# Reading a nanobody interface, step by step

The target is an acetyltransferase from Nonlabens.

Target sequence: MKRKDLEQQYKELGNQLPMQYPDLNFKNHCYWRIALDQAVGDQWNRHISSPAYKNLSDQQLEDVVSHLKSYQQDEKLLDQHNRDSLKWRGKL

Starting nanobody, numbered sequentially along its chain: QVQLQESGGGLVQAGGSLRLSCAVSGSISSINYLGWYRQAPGKQREFVASIFSSGNINYRDSVKGRFTISRDNAKNTVYLQMNSLKPEDTAVYYCNAATPVDASSGRYRSYWGQGTQVTVSS

In silico complex, binder last:
Amino acid sequence: MKRKDLEQQYKELGNQLPMQYPDLNFKNHCYWRIALDQAVGDQWNRHISSPAYKNLSDQQLEDVVSHLKSYQQDEKLLDQHNRDSLKWRGKL
Amino acid sequence: QVQLQESGGGLVQAGGSLRLSCAVSGSISSINYLGWYRQAPGKQREFVASIFSSGNINYRDSVKGRFTISRDNAKNTVYLQMNSLKPEDTAVYYCNAATPVDASSGRYRSYWGQGTQVTVSS
């Protein structure tokens, strides 16, 4: 899959997910952070330069987009991944 | 200001097909996202399919290969072709549209239709 197509999906999915889960009160960057942390297995900014979507490997970006797609249909997975992010960031 | 009207629901036997339509009317500068959701009695509304202004399409895993979302931009209409229908597809199907309010903050205004009933008998 071309890098440009993955970056477009990354942006679109992060912008759409807040509309799907208004009660969570998460913004677009919250969904990106959750998916990025999961793809890296840690607080992503310890490993990847900003902006993340330009500096991920192609495989990492594919993983992030896959996570974002999963959140469209699996709120329990989203909640689990959010808890993982909080743990890695010392907020749990 | 933006209104959504679903049509095409009904009763069908398992293995059958239906085509849902959602006409978008009212004042709108662009539609960034069109989607279909469904809600069965006693369950939460769940994602079915989405089409973005870029043309990117996503499906819920359980409908992938059976359902096809498409869009006619000239008519501001989104379609959901539902093939190989199963009793578990029985639900009220809702059309959803989104337009930007403030793209820099990632805020979008969402619009919903009133739904169309799809009933699949075994």

All structures and outcomes here are computed predictions, not laboratory measurements.

## Step 1: Y33W + S54L

The binder's Y33, in CDR1, rests against target Q16. S54, in CDR2, touches target Q8 and hydrogen-bonds to E12. What is the expected effect of Y33W + S54L on binding?

Prediction: Expected to diminish binding.

The pose shifts, with W33 against target M19 and Q20 and L54 making no lasting contact. Binder F52 leaves target E12 and L13, and binder Y37 loses its hydrogen bond to Q16. A bulkier ring and a missing hydroxyl may together unseat the nanobody. The starting design remains the current lead.

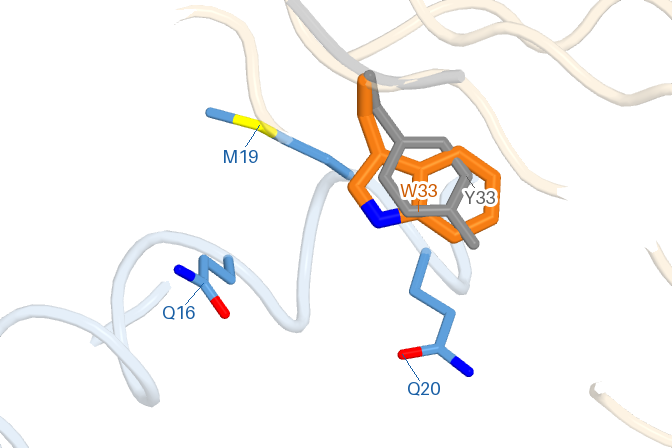
Y33W with target Q16, M19 and Q20, the old binder laid onto the new pose; close-ups show old side chains gray, new ones orange and target residues blue. These views use one predicted model apiece and draw its polar contacts as dashes; the discussion ignores those that don't recur across predictions.

## Step 2: N58D + Y108H

N58, in CDR2, touches target K69, while Y108, in CDR3, lies against target N15 and M19. Is the N58D + Y108H variant a weaker or stronger partner?

Prediction: Much weaker, it appears.

No reliable pose emerges. Aspartate beside lysine looks reasonable, so the smaller ring at 108 is a suspect, though the pair cannot be separated.

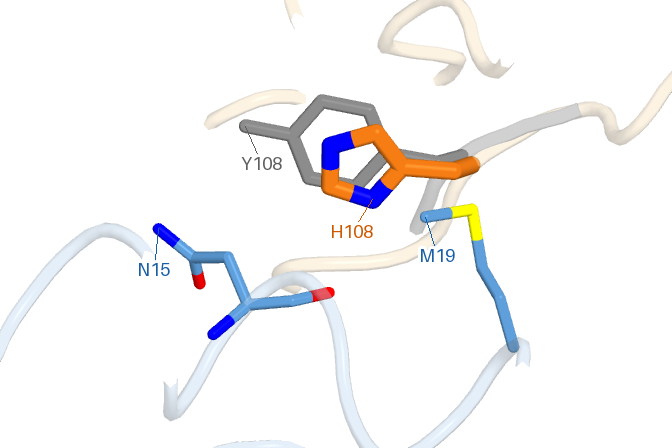
Y108H laid onto the earlier pose, with target N15 and M19.

## Step 3: N56D + N58T

In CDR2, N56 touches target Q9 and hydrogen-bonds to E12, and N58 meets target K69. Suppose we introduce N56D + N58T. What happens to binding?

Prediction: Modelled binding increases.

In a shifted pose, D56 forms a salt bridge with target K69, hydrogen-bonds to Q9 and touches M1. T58 only grazes K69 and Q72. Binder Y33 gains a hydrogen bond to target Q72 and binder F52 reaches Q9 and K69, although binder S54 loses its bond to E12. The new charge pair plausibly outweighs the losses. This variant becomes the current lead.

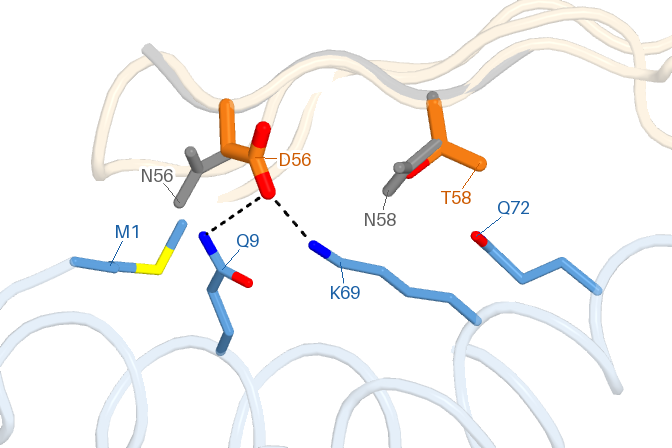
N56D + N58T with target M1, Q9, K69 and Q72, the old binder laid onto the new pose.

## Step 4: Y33R

The binder's Y33 now lies against target Q16 and hydrogen-bonds to Q72. Is Y33R deleterious to binding?

Prediction: Yes, it is expected to be severely deleterious.

The complex cannot be placed with confidence. Arginine can donate hydrogen bonds, but its flexible, charged chain probably cannot replace a rigid ring holding a hydroxyl in position.

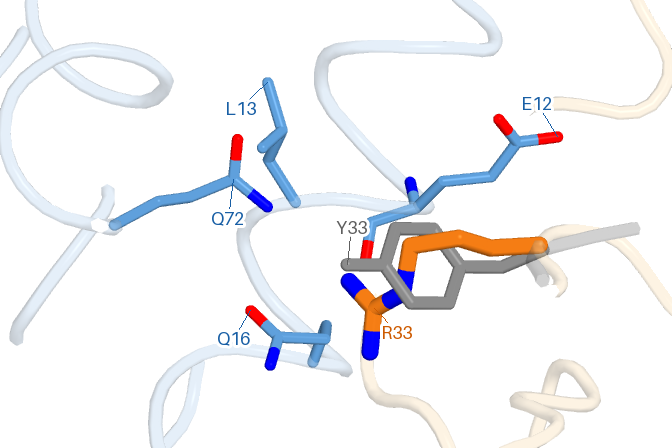
Y33R laid onto the earlier pose, with target E12, L13, Q16 and Q72.

## Step 5: F52Y + S110I

F52, in CDR2, nestles among target Q9, E12, L13 and K69. S110, in CDR3, touches target M19. Statement: F52Y + S110I would impair recognition. True?

Prediction: True, modelled recognition is greatly impaired.

No dependable pose is found. Both substitutions add bulk at the interface, so crowding is possible, but either could be responsible.

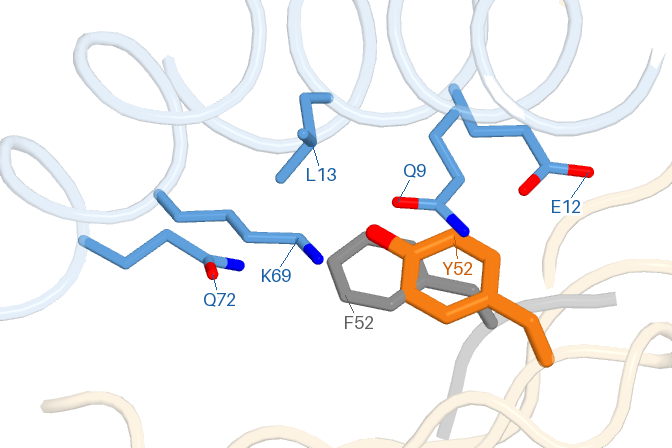
F52Y with target Q9, E12, L13, K69 and Q72.

## Step 6: A98L + G106D

In CDR3, A98 has no stable contact in the current lead, and G106 hydrogen-bonds through its backbone to target N15. Does A98L + G106D make this a better binder?

Prediction: Yes, by the model it does.

L98 reaches target E12, N15 and Q16. D106 keeps the backbone bond and adds a salt bridge to target K11. Nearby, binder N96 gains a hydrogen bond to Q16. Leucine seems to fill a gap along the helix while aspartate answers a positive charge, though their shares are unknown. Both join the current lead.

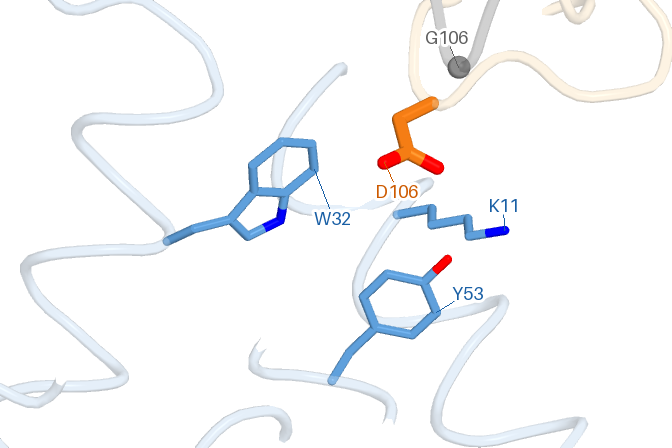
G106D with target K11, W32 and Y53.

## Step 7: Y33Q + Y59S

Y33 contacts target E12 and Q16 and hydrogen-bonds to Q72. Y59, in CDR2, makes a backbone hydrogen bond to target Q73. How should Y33Q + Y59S affect binding?

Prediction: Expected to diminish binding sharply.

The pose moves, both new residues barely reach their former partners, and binder N96 loses its bond to target Q16. Glutamine is polar but probably lacks the broad surface needed at 33.

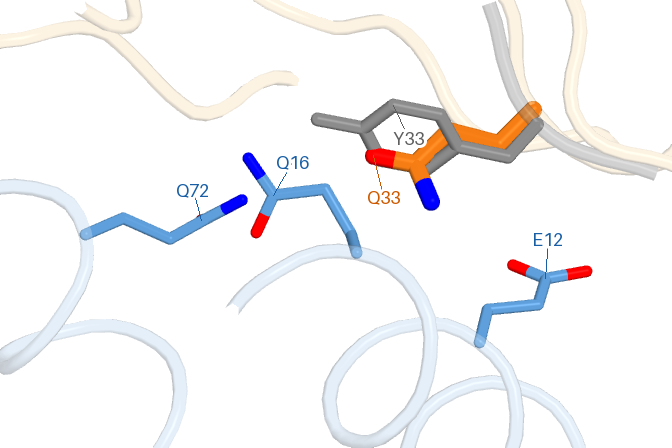
Y33Q with target E12, Q16 and Q72.

## Step 8: Y33L + F52N

The binder's Y33 spans target E12, Q16 and Q72, while F52 sits among target Q9, E12, L13 and K69. Is the Y33L + F52N variant a weaker or stronger partner?

Prediction: Far weaker, it appears.

No convincing pose remains. Leucine cannot hydrogen-bond to Q72, and asparagine offers L13 little nonpolar surface, so removing both rings likely hollows out the interface.

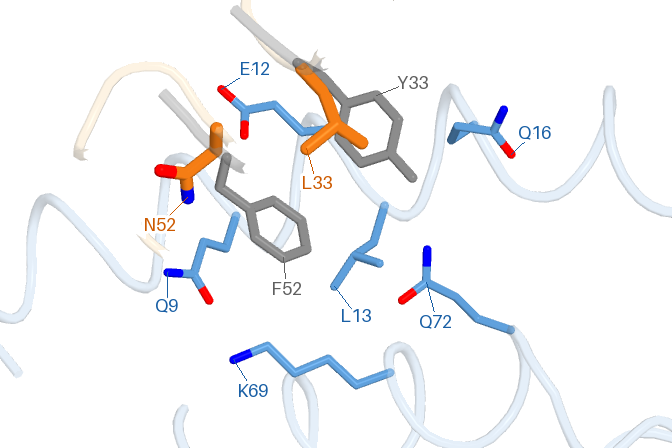
Y33L + F52N laid onto the earlier pose, with target Q9, E12, L13, Q16, K69 and Q72.

## Step 9: N32G + F52N

N32, in CDR1, touches target E12, which binder F52 also contacts along with Q9, L13 and K69. If we introduce N32G + F52N, what happens to binding?

Prediction: Computed binding decreases steeply.

The model cannot settle on a pose. Binder Y33 is intact this time, which casts suspicion on F52N, although glycine may also loosen CDR1.

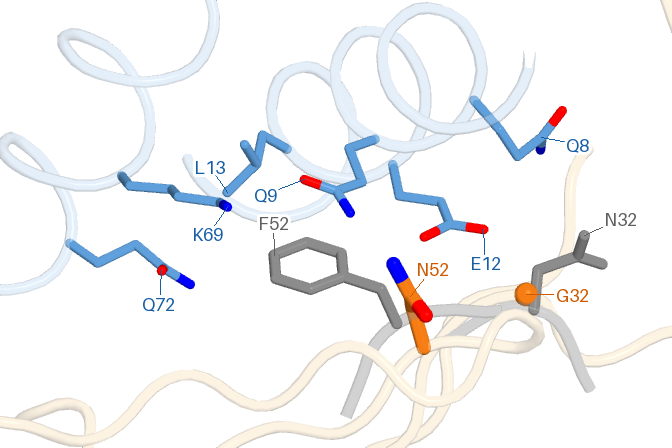
N32G + F52N laid onto the earlier pose, with target Q8, Q9, E12, L13, K69 and Q72.

## Step 10: S50T + S54P

In CDR2, S50 grazes target Q72, and S54 touches target D5 and hydrogen-bonds to Q9. Is S50T + S54P deleterious to binding?

Prediction: Yes, strongly deleterious in the model.

There is no trustworthy pose. Proline removes a hydroxyl and constrains the backbone, which may distort CDR2. The extra methyl group at 50 could also contribute.

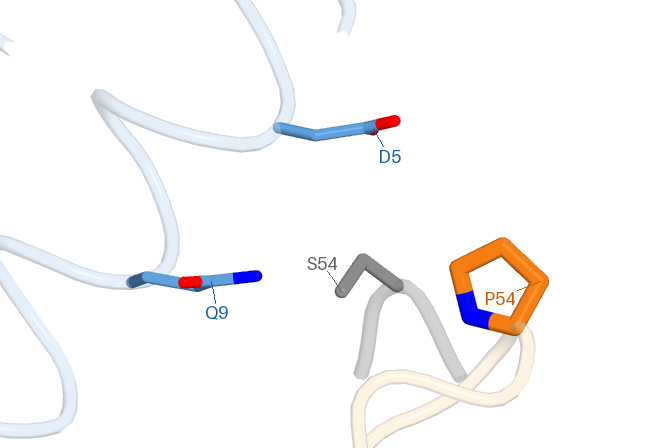
S54P laid onto the earlier pose, with target D5 and Q9.

## Step 11: Y33S + F52E

The binder's Y33 hydrogen-bonds to target Q72 and shares E12 with F52, which also covers L13. Statement: Y33S + F52E would impair recognition. True?

Prediction: True, recognition is expected to suffer badly.

The variant has no confident placement. Serine is probably too short to bridge Q16 and Q72, and glutamate, though near K69, would put negative charge beside E12 and nonpolar L13.

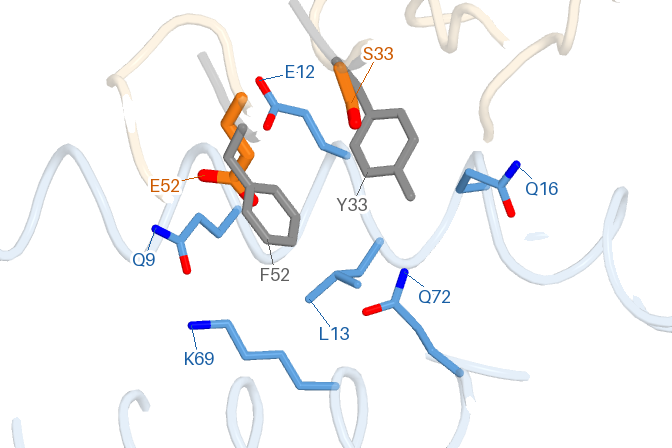
Y33S + F52E laid onto the earlier pose, with target Q9, E12, L13, Q16, K69 and Q72.

## Step 12: T58Y + Y108L

T58 touches target K69. Y108 lies along target K11, E12 and N15, hydrogen-bonding to Q8 and, through the backbone, to N15. Does T58Y + Y108L make this a better binder?

Prediction: No, a far worse one in the model.

No reliable pose is obtained. Leucine cannot reproduce tyrosine's bond to Q8, and a large ring at 58 might crowd K69.

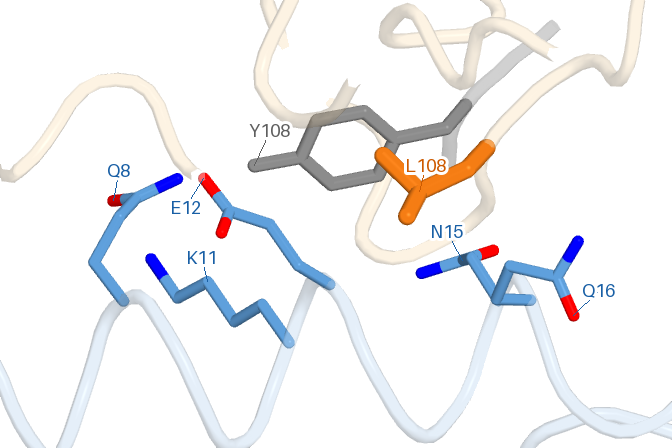
Y108L laid onto the earlier pose, with target Q8, K11, E12, N15 and Q16.

## Step 13: F52Y + Y108N

The binder's F52 contacts target Q9, E12, L13 and K69, and Y108 stretches from target Q8 to N15. What effect should F52Y + Y108N have on binding?

Prediction: Expected to diminish binding greatly.

Y52 keeps phenylalanine's contacts and adds a hydrogen bond to target Q72, whereas N108 retains only N15. Binder T58 also leaves K69. The lost coverage at 108 is the likelier cause, though tyrosine at 52 is not proven harmless.

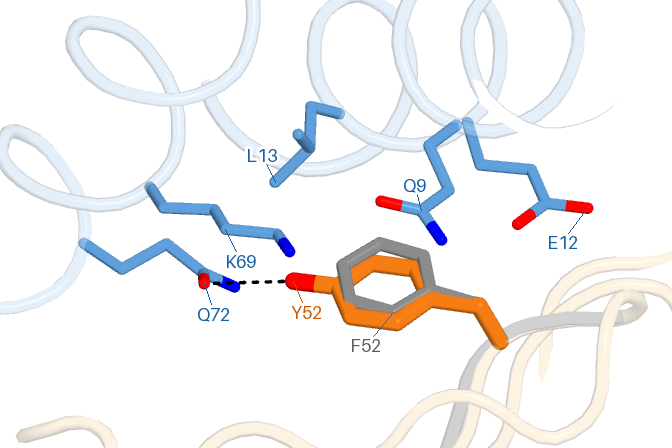
F52Y with target Q9, E12, L13, K69 and Q72.

## Step 14: L98I + Y108P

In CDR3, L98 meets target E12, N15 and Q16, and Y108 contacts target Q8, K11, E12 and N15. Is the L98I + Y108P variant a weaker or stronger partner?

Prediction: Weaker, it appears.

I98 keeps only Q16, and P108 only N15. The salt bridge from binder D106 to K11 disappears, as does binder N96's bond to Q16. Altered shapes at these positions seem to loosen neighboring contacts too.

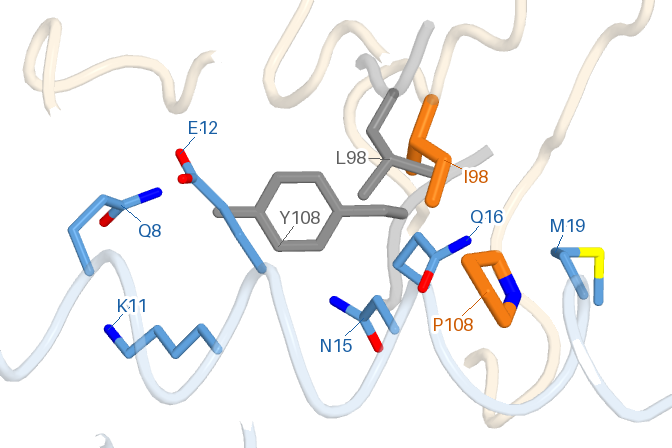
L98I + Y108P with target Q8, K11, E12, N15, Q16 and M19.

## Step 15: Y59G

The binder's Y59 makes a backbone hydrogen bond to target Q73. If we introduce Y59G, what happens to binding?

Prediction: Modelled binding stays about where it was.

G59 only brushes Q73, so neither the ring nor that bond seems essential. This points to Y33Q as the main problem in step 7. The current lead keeps Y59.

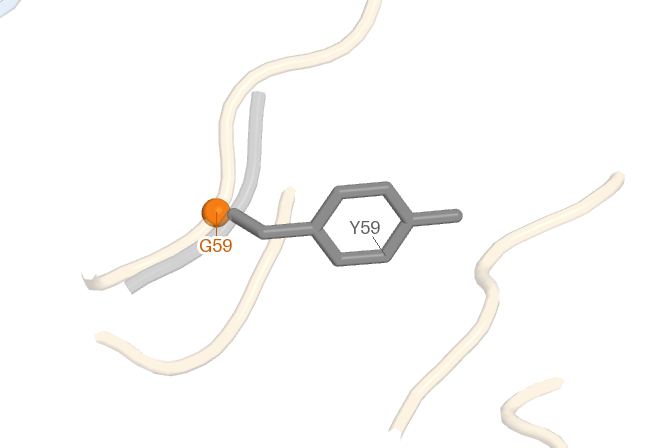
Y59G, with no target residue close enough to be drawn.

## Step 16: S110G

The binder's S110, in CDR3, rests against target M19. Is S110G deleterious to binding?

Prediction: No, it is expected to be advantageous.

G110 hardly touches M19, so the contacts do not explain the gain. Glycine may relieve crowding or let the loop relax. S110G joins the current lead.

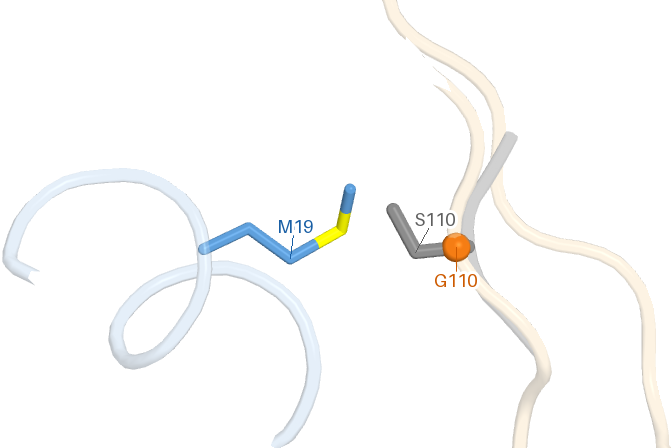
S110G with target M19.

## Step 17: D106L + Y108L

D106 has a salt bridge to target K11 and a backbone bond to N15. Y108 hydrogen-bonds to target Q8 and covers K11, E12 and N15. Statement: D106L + Y108L would impair recognition. True?

Prediction: True, computed recognition is severely impaired.

No credible pose results. Leucines supply neither the charge nor the hydroxyl that this polar stretch of helix appears to favor.

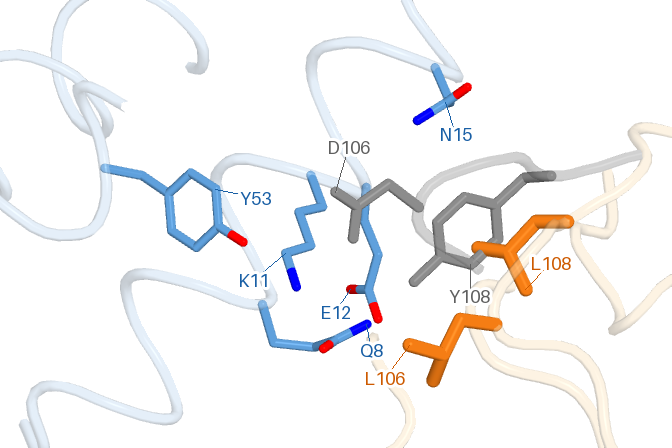
D106L + Y108L laid onto the earlier pose, with target Q8, K11, E12, N15 and Y53.

## Step 18: S53Y

S53, in CDR2, hydrogen-bonds to target E12 through both backbone and side chain. Does S53Y make this a better binder?

Prediction: No, it is modelled as much the same.

The binder's Y53 keeps the backbone bond and trades the side-chain bond for contact with target Q8, apparently an even exchange. The current lead keeps S53.

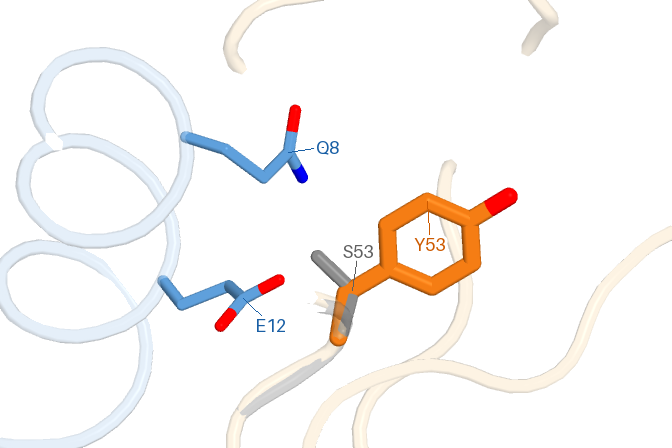
S53Y with target Q8 and E12.

## Step 19: T58N

The binder's T58 now just grazes target K69. What is the expected effect of T58N, which restores the original residue?

Prediction: Expected to have essentially no effect.

N58 only skims target K69 and Q72. This suggests that N56D drove the gain in step 3, although the design has changed since. The current lead keeps T58.

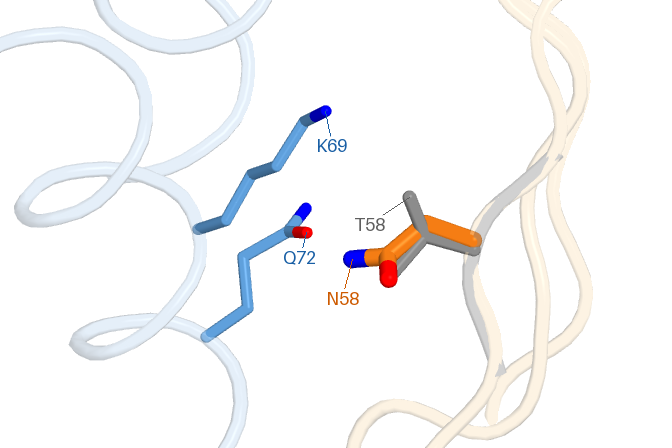
T58N with target K69 and Q72.

## The resulting design

The best design carries N56D + N58T + A98L + G106D + S110G. It has a confidently modelled interface and is predicted to bind far better than the start.

Final sequence: QVQLQESGGGLVQAGGSLRLSCAVSGSISSINYLGWYRQAPGKQREFVASIFSSGDITYRDSVKGRFTISRDNAKNTVYLQMNSLKPEDTAVYYCNALTPVDASSDRYRGYWGQGTQVTVSS

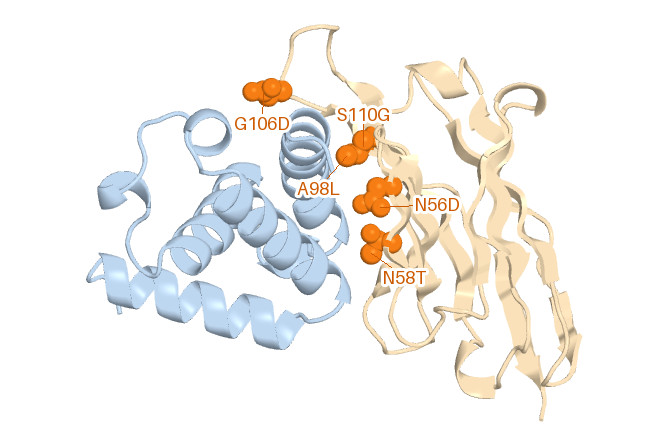
The whole final complex, with the target pale blue, the binder pale orange and side chains that differ from the start as orange spheres.

## What this target wants

The site is mostly helical and polar, running along target D5 to Q20 and K69 to Q73. The predictions favor aromatic residues across it: binder Y33 bridging Q16 and Q72, F52 over L13, and Y108 lying along K11 to N15 while bonding to Q8. Every variant replacing one of them fares worse, although only Y33R tests this alone.

They also favor aspartates at binder positions 56 and 106, facing target K69 and K11, along with leucine at 98 against the helix and glycine at 110. Binder S54 and N96 supply hydrogen bonds to Q9 and Q16, while framework Y37, F47, D61 and W112 complete the interface. Binder positions 53, 58 and 59 tolerate some change.

The predictions argue against shrinking or charging the central rings, replacing S54 with leucine or proline, and trading CDR3's salt bridge and hydrogen bonds for plain nonpolar bulk.